# Tuning a nanobody against an OmpA family protein

The target, an OmpA family protein from Rhodanobacteraceae: MKLRWTKNSMLTGLILGLMACASSQTAFSTDFSIDAVFFNDGVPAKGGTLDASLVGSNESLQVLKNDADAIKSLKPPHRVKIVGHTDSKECSGKACEALSLRRAELVFNWMVANGVPTSMLLPPEGHGSHEPVASNDIPKGRARNRYVEFQVVPSTPQL

The starting nanobody, numbered sequentially like the target: QVQLQESGGGLVQPGGSLRLSCAASGDIRNIYEMGWYRQAPGHQRELVAVKSRFEAPEYTESVKGRFTISRDNARKMVYLQMNSLKPEDTAVYYCNAEVLVRVSGRLVSQDYWGQGTQVTVSS

A model of the two together, with the target as the first chain:
């Protein structure tokens, strides 16, 4: 039986969430909006494929197609870092760094194969389980933590 | 900022049908899940149905076979078709959206709620 995290605690914060999130600190990040994609538990194994590893593979590949178009529309000097993540239960220690890197590498390779110039991409990174977006204590939160994100880097050759 | 707008509530006789709709608007980039919760007088809010962008729907047991959730990702809409309504389905129905947002450079999950729409099944 799957336990469902209840959302009753959010009732009191609804109005505040609308005001706080809209205005404060990130209002003018680049006009670049890139959606994350999510992975099934513990995949890919070494040699695994992207489509077999994605949650809802067909929908996720459509998300990545839209993401590729968004990346290709960026203006210099912006580049994109592809960052992989794990939950804290599917792996431990260095294995999480390796799994998250494999996730990022599959997405990176897919982007290049789908027409994103490598000059617009930074090397992919695996950040293990260090940056959760939700609680690792419940299955729903762990599913959210198995993701690949895209970080727009506003500066290029500053050295 | 995210706004959720529900519609389609009302009064219906037992055995009747209603369709609830919810639209998400505002600065939304990545809606992971949308769904419906309900609260009857004297009860805690309970899950009715949810649909993540990527996965099959989930339903509370008491509505399986009678209620159907559907989602339009492009329009950021969620619907609840409620058939064979019973007096015990009487409640305020709330739309929920789980959104991934970037806060200070970090991606985080946040929940947003609608104001609720009354569904009353007369006995």
């Amino acid at each position: 039986m799957k336990l469902r995290w209840t959302k009753n605690s959010m009732l009191t914060g609804l109005i505040l969430g609308l005001m706080a999130c809209a205005s404060s600190q990130t209002a003018f990040s680049t006009d670049f909006s890139i959606d994350a994609v999510f992975f099934n538990d513990g995949v890919p194994a070494k040699g695994g494929t992207l489509d077999a590893s994605l949650v809802g593979s067909n929908e996720s590949l459509q998300v990545l197609k839209n993401d590729a178009d968004a990346i290709k529309s960026l203006k210099p000097p912006h580049r994109v870092k592809i960052v992989g993540h794990t939950d804290s239960k599917e792996c431990s220690g260095k294995a999480c760094e390796a799994l998250s890197l494999r996730r990022a590498e599959l997405v990176f390779n897919w982007m290049v194969a789908n027409g994103v110039p490598t000059s617009m991409l930074l090397p992919p990174e695996g950040h293990g389980s260090h940056e959760p977006v939700a609680s690792n204590d419940i299955p729903k939160g762990r599913a959210r933590n198995r993701y690949v994100e895209f970080q727009v880097v506003p500066s290029t050759p500053q050295l | 900022q995210v706004q959720l707008q529900e519609s389609g509530g009302g009064l219906v006789q037992p055995g009747g049908s209603l369709r609830l709709s919810c639209a998400a608007s505002g600065d939304i980039r990545n809606i992971y899940e949308m769904g419906w919760y309900r609260q009857a007088p004297g009860h805690q809010r309970e899950l009715v149905a949810v649909k993540s962008r990527f996965e099959a729907p989930e339903y509370t047991e008491s509505v399986k076979g009678r209620f159907t959730i559907s989602r339009d990702n492009a329009r950021k809409m969620v619907y609840l078709q409620m058939n064979s309504l019973k007096p015990e389905d009487t409640a305020v129905y709330y739309c929920n959206a789980e959104v991934l947002v970037r806060v200070s450079g970090r991606l985080v999950s946040q929940d947003y709620w609608g104001q609720g729409t009354q569904v009353t099944v007369s006995s």

The nanobody starts on a target surface that mixes hydrophobic residues (Phe38, Val55, Val133, Tyr147) with charged ones (Asp35, Glu59, Lys140, Arg144, Glu149), and it also reaches the N-terminal stretch. All structures and binding changes here come from computer prediction, with nothing measured at the bench. Each variant adds nanobody mutations to the current lead and is compared with it.

1. What does F54N+R102G+V108L do? Phe54 in CDR2 rests on target Phe38, Val55, Glu59, Ser60 and Val63. In CDR3, Arg102 pairs with target Glu149, and Val108 grazes target Val133. Result: predicted affinity falls sharply, and no reliable pose emerges. Losing both an aromatic ring and a salt bridge is a plausible cause.

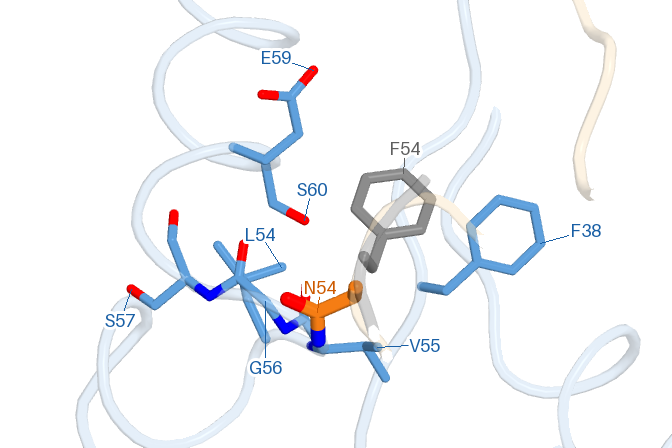
F54N on the earlier pose near target Phe38, Val55 and Glu59, with the old side chain gray, the new one orange and target residues blue. These views use one predicted model apiece and draw its polar contacts as dashes; the text follows the consensus of the predictions, so the two can differ.

2. How does Y32K+F54Y fare? Tyr32 in CDR1 lies against target Phe38 and hydrogen-bonds to target Arg144, while Phe54 covers the patch around target Val55. Result: the variant ranks far worse, with no trustworthy pose. Lysine may be repelled by Arg144, or the added hydroxyl may suit the patch poorly.

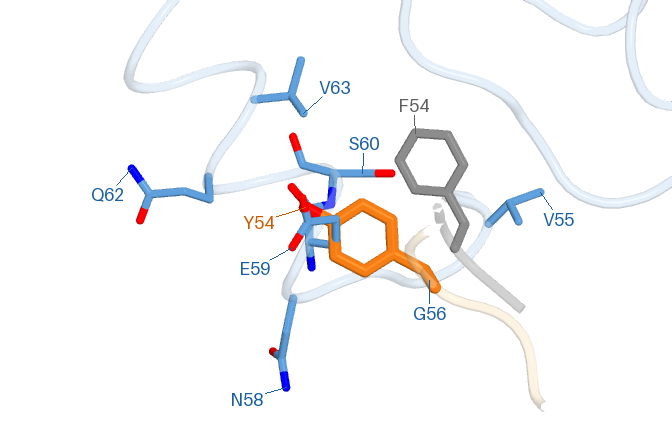
F54Y on the earlier pose, near target Val55, Glu59 and Val63.

3. What about R29N+G105V? Arg29 in CDR1 leans on target Ser33, and Gly105 in CDR3 has no lasting contact. Result: computed binding drops steeply, and the placement is uncertain. The contacts explain little, though valine may disfavor a loop shape that glycine allows.

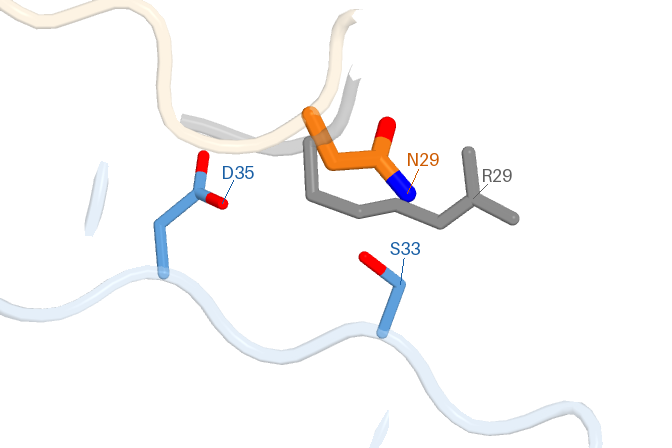
R29N on the earlier pose, beside target Ser33 and Asp35.

4. What comes of F54I+E55H+Y112V? Phe54 and Glu55 in CDR2 both touch target Val55, whereas Tyr112 in CDR3 makes no consistent contact. Result: this ranks much worse and yields no dependable pose. Isoleucine may be a poor substitute for a flat ring, but the other mutations could equally be responsible.

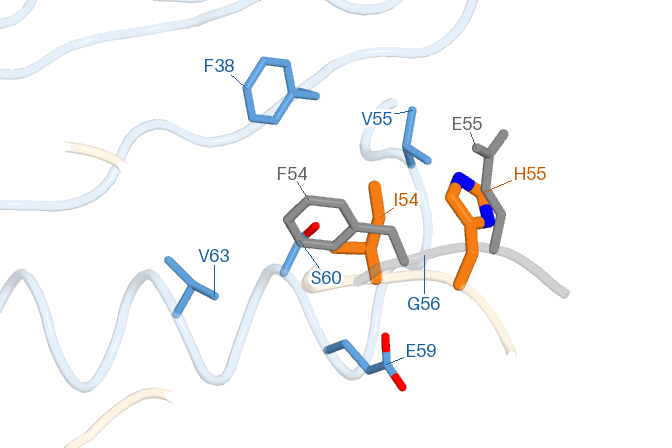
F54I and E55H, with target Phe38, Val55 and Val63.

5. How does L107I+D111E compare? In CDR3, Leu107 sits on target Val133 and Tyr147, and Asp111 forms a salt bridge with target Lys7. Result: predicted affinity falls a long way, and the pose is unresolved. Both swaps preserve chemistry, which suggests that branching or reach matters at one or both positions.

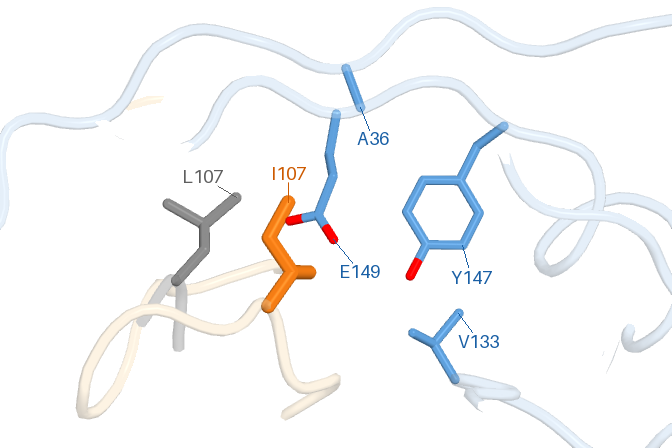
L107I near target Val133, Tyr147 and Glu149.

6. What happens with F54W+E58G? Phe54 contacts the target's Phe38 and Val55 patch, and Glu58 in CDR2 only brushes target Arg4. Result: computed binding goes far down, again without a credible pose. Tryptophan may be too bulky, or glycine may loosen CDR2. The starting design remains the current lead.

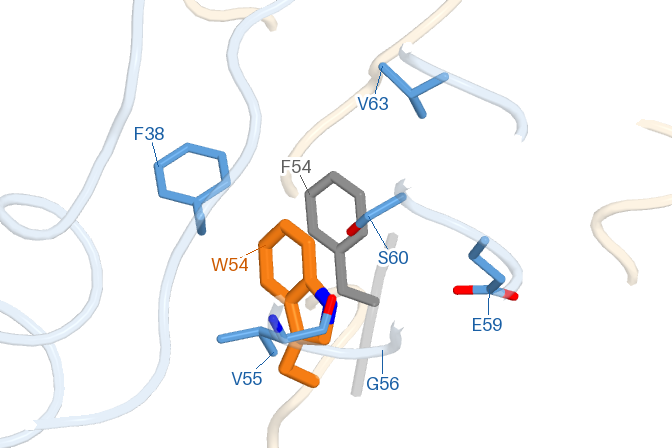
F54W among target Phe38, Val55, Glu59 and Val63.

7. Where does R29Y+Y32L+E55F land? Arg29 touches target Ser33, Tyr32 meets target Phe38 and Arg144, and Glu55 lies on target Val55. Result: predicted affinity rises greatly, making this the current lead. In a shifted pose, Tyr29 rests on target Ala36 and hydrogen-bonds to target Ser33 and the backbone of Ile34 and Phe150. Leu32 and Phe55 keep their predecessors' neighbors, though Leu32 lacks the hydrogen bond. Phenylalanine probably suits a valine neighbor better than glutamate does, but no mutation can be credited alone.

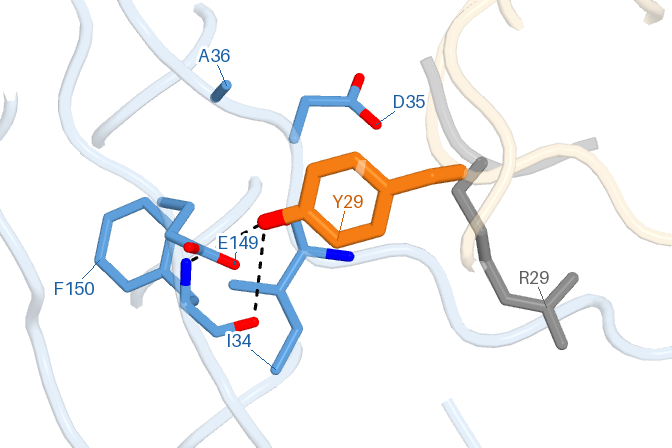
R29Y near target Ile34, Ala36 and Phe150, with the old binder laid onto the new pose.

8. What does E33P+R106Q+L107Y bring? Glu33 in CDR1 pairs with target Lys140. In CDR3, Arg106 pairs with target Glu131, and Leu107 now rests on target Glu149. Result: the variant ranks far worse and cannot be placed reliably. Removing two salt bridges may be costly, and proline could also distort CDR1.

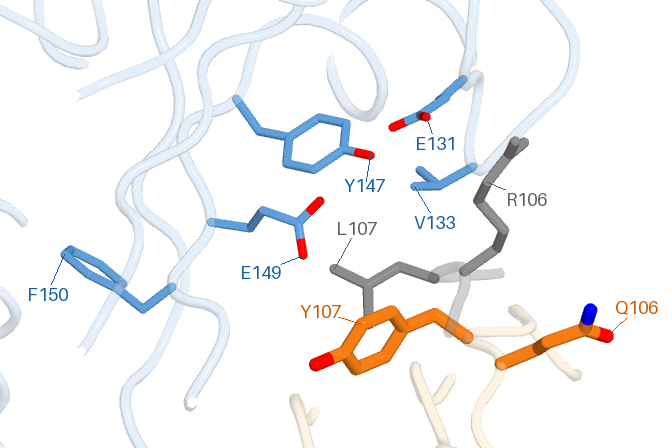
L107Y and R106Q on the earlier pose, near target Glu131, Tyr147 and Glu149.

9. And L32H+L100Q? Leu32 nestles against target Phe38 and Arg144, and Leu100 in CDR3 against target Val133. Result: computed binding goes down heavily, leaving no convincing pose. Two nonpolar contacts are handed to polar side chains, which likely pay more to shed their water.

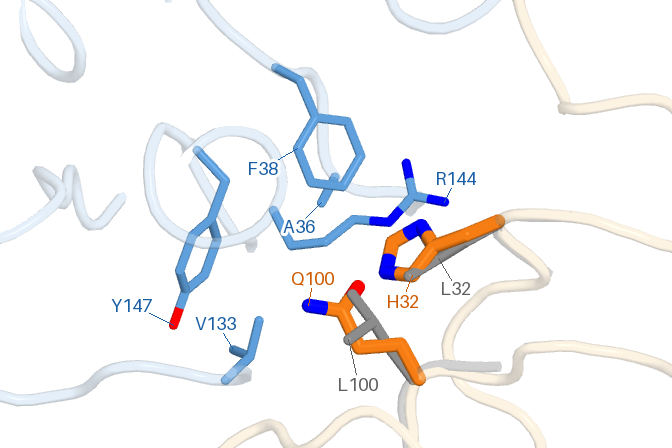
L32H and L100Q on the earlier pose, with target Phe38, Val133 and Arg144.

10. What is the effect of Y29F+R53K? Tyr29 hydrogen-bonds to the backbone of target Ile34 and Phe150. Arg53 in CDR2 pairs with target Asp35 and touches target Val63. Result: predicted affinity falls markedly. The pose moves, and Phe29, lacking a hydroxyl, keeps only target Ser33. Lys53 retains the salt bridge but leaves Val63. The lost hydrogen bonds may matter in this pose, although the lysine could share the blame.

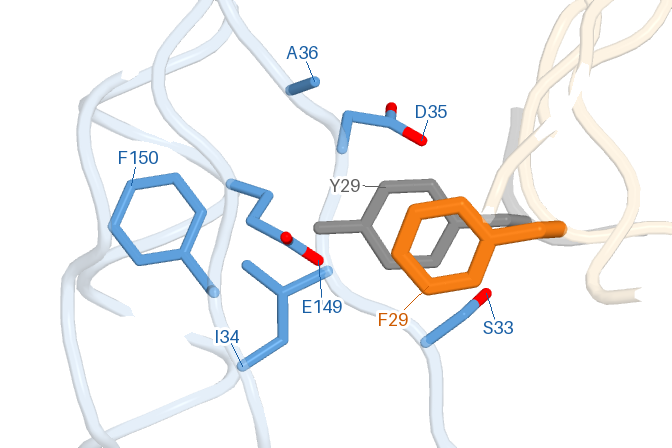
Y29F beside target Ser33, Ile34 and Phe150.

11. How does L32Y+R53N do? Leu32 contacts target Phe38 and Arg144, and Arg53 contacts target Asp35 and Val63. Result: it ranks much worse. Tyr32 regains its hydrogen bond to Arg144 as the pose shifts, but Asn53 only skims target Glu59 and Val63. Asparagine seems to give up the salt bridge without offering packing in return, though its effect is not isolated.

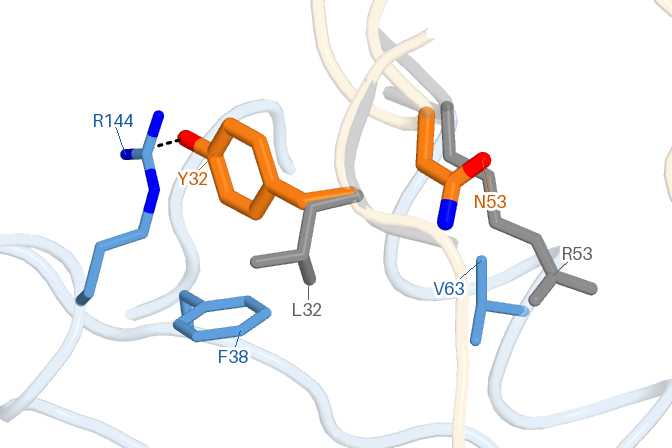
L32Y and R53N near target Phe38, Val63 and Arg144, with the old binder laid onto the new pose.

12. What follows from D27S+E98Q? Asp27 in CDR1 has no regular partner, while Glu98 in CDR3 forms salt bridges with target Lys140 and Arg144. Result: computed binding goes down. The pose shifts, Ser27 stays clear of the target, and Gln98 manages only a hydrogen bond to Arg144. Losing the negative charge beside two basic residues is the likeliest reason.

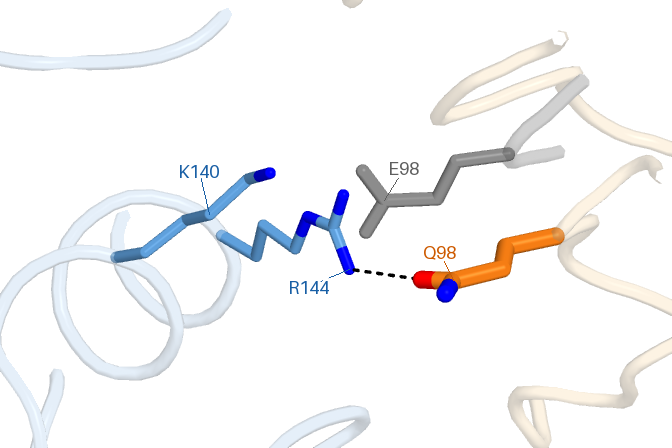
E98Q facing target Lys140 and Arg144.

13. What does S109V+D111T change? Ser109 in CDR3 touches target Val133 and shares a backbone hydrogen bond with it. Asp111 no longer has a steady contact. Result: the variant ranks better and becomes the current lead. In an adjusted pose, Val109 keeps that bond and extends its packing to target Ala134 and Arg144, while Thr111 has no partner. The added nonpolar contact probably helps, although valine is not tested alone.

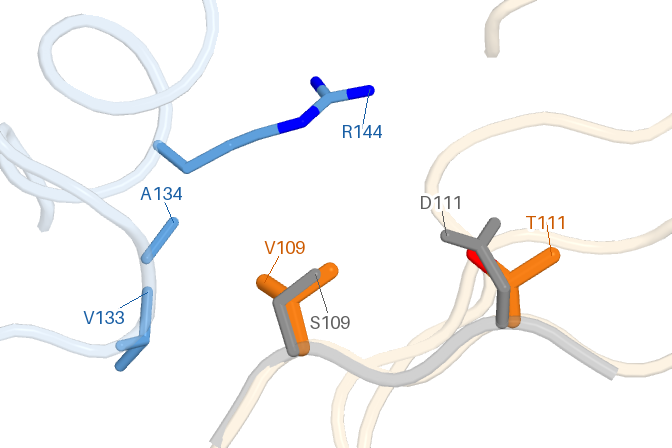
S109V and D111T, with target Val133, Ala134 and Arg144.

14. What about Y29R+R53I? Tyr29 touches target Ala36 and bonds to the backbone of target Ile34 and Phe150, and Arg53 holds target Asp35 and Val63. Result: predicted affinity rises, and this becomes the current lead. The restored Arg29 hardly meets the target, while Ile53 settles on target Phe38. The pose moves, bringing Phe54 onto target Ala143 and Arg144, and Phe55 from target Val55 to Pro139. This new hydrophobic packing appears to outweigh the lost polar bonds.

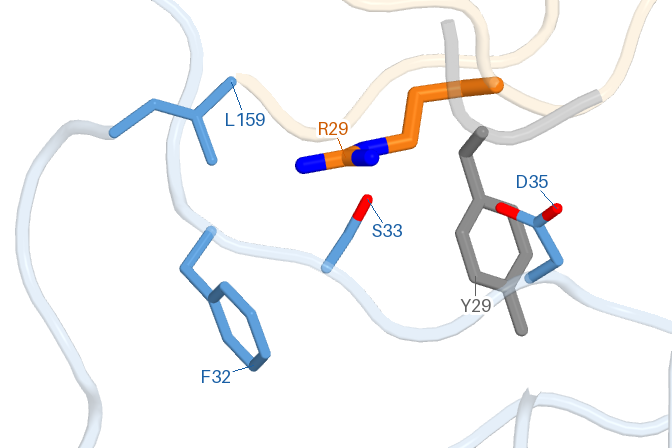
Y29R near target Phe32, Ser33 and Asp35, with the old binder laid onto the new pose.

15. How does N30H+R102M perform? Asn30 in CDR1 touches target Asp35 and hydrogen-bonds to the backbone of target Ala36. Arg102 pairs with target Glu149 and bonds to the backbone of target Asp31 and Phe150. Result: computed binding falls steeply. His30 touches target Ala36 and Phe38 without the hydrogen bond, Met102 disengages, and the shifted pose pulls Phe55 off the target's Pro139 helix. Methionine cannot reproduce arginine's polar network, which probably explains much of the loss.

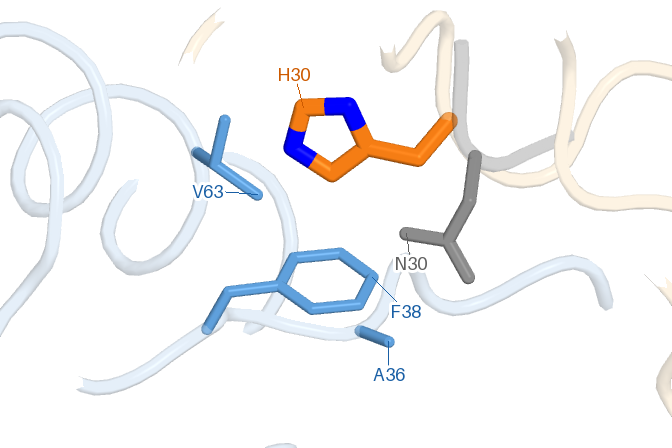
N30H near target Ala36, Phe38 and Val63, with the old binder laid onto the new pose.

16. What does E98R+R106P do? Glu98 pairs with target Lys140 and Arg144, and Arg106 now has no persistent contact. Result: the variant ranks far worse. Arg98 sits near the like-charged Arg144, Pro106 has no partner, and in the altered pose Arg102 loses its backbone bonds. Repulsion is a likely cause, and proline may also reshape CDR3.

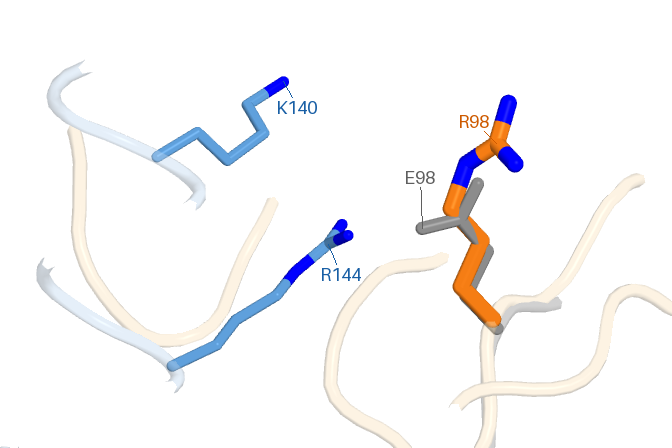
E98R beside target Lys140 and Arg144.

The best design overall is variant 14, which ranks far better than the start and has a confidently predicted interface. It carries Y32L+R53I+E55F+S109V+D111T, with position 29 back to arginine.

Its sequence: QVQLQESGGGLVQPGGSLRLSCAASGDIRNILEMGWYRQAPGHQRELVAVKSIFFAPEYTESVKGRFTISRDNARKMVYLQMNSLKPEDTAVYYCNAEVLVRVSGRLVVQTYWGQGTQVTVSS

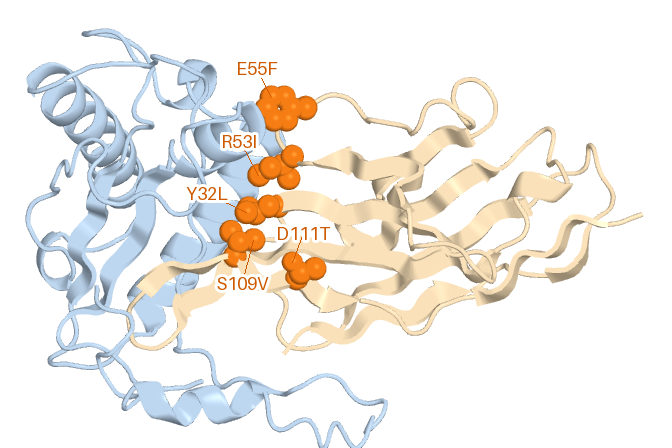
The final complex, with the target pale blue, the nanobody pale orange and side chains that differ from the start as orange spheres.

So what does this target want? The predictions favor a hydrophobic cluster around target Phe38 and the helix bearing Pro139, Ala143 and Arg144, supplied by the nanobody's Leu32, Ile53, Phe54 and Phe55. They favor acidic side chains at nanobody positions 33 and 98, facing target Lys140 and Arg144. Arg102 is favored for reaching target Glu149 and nearby backbone, Leu107 for covering target Tyr147 and Glu149, and Asn30 for bonding to target Ala36. Valine at 109 accompanies a predicted gain, though it is not among the final model's main contacts.

The predictions argue against replacing Phe54, even with another aromatic, against polar side chains in the hydrophobic cluster, and against neutralizing or reversing Glu98. Because every variant changes several residues at once, each preference remains an inference.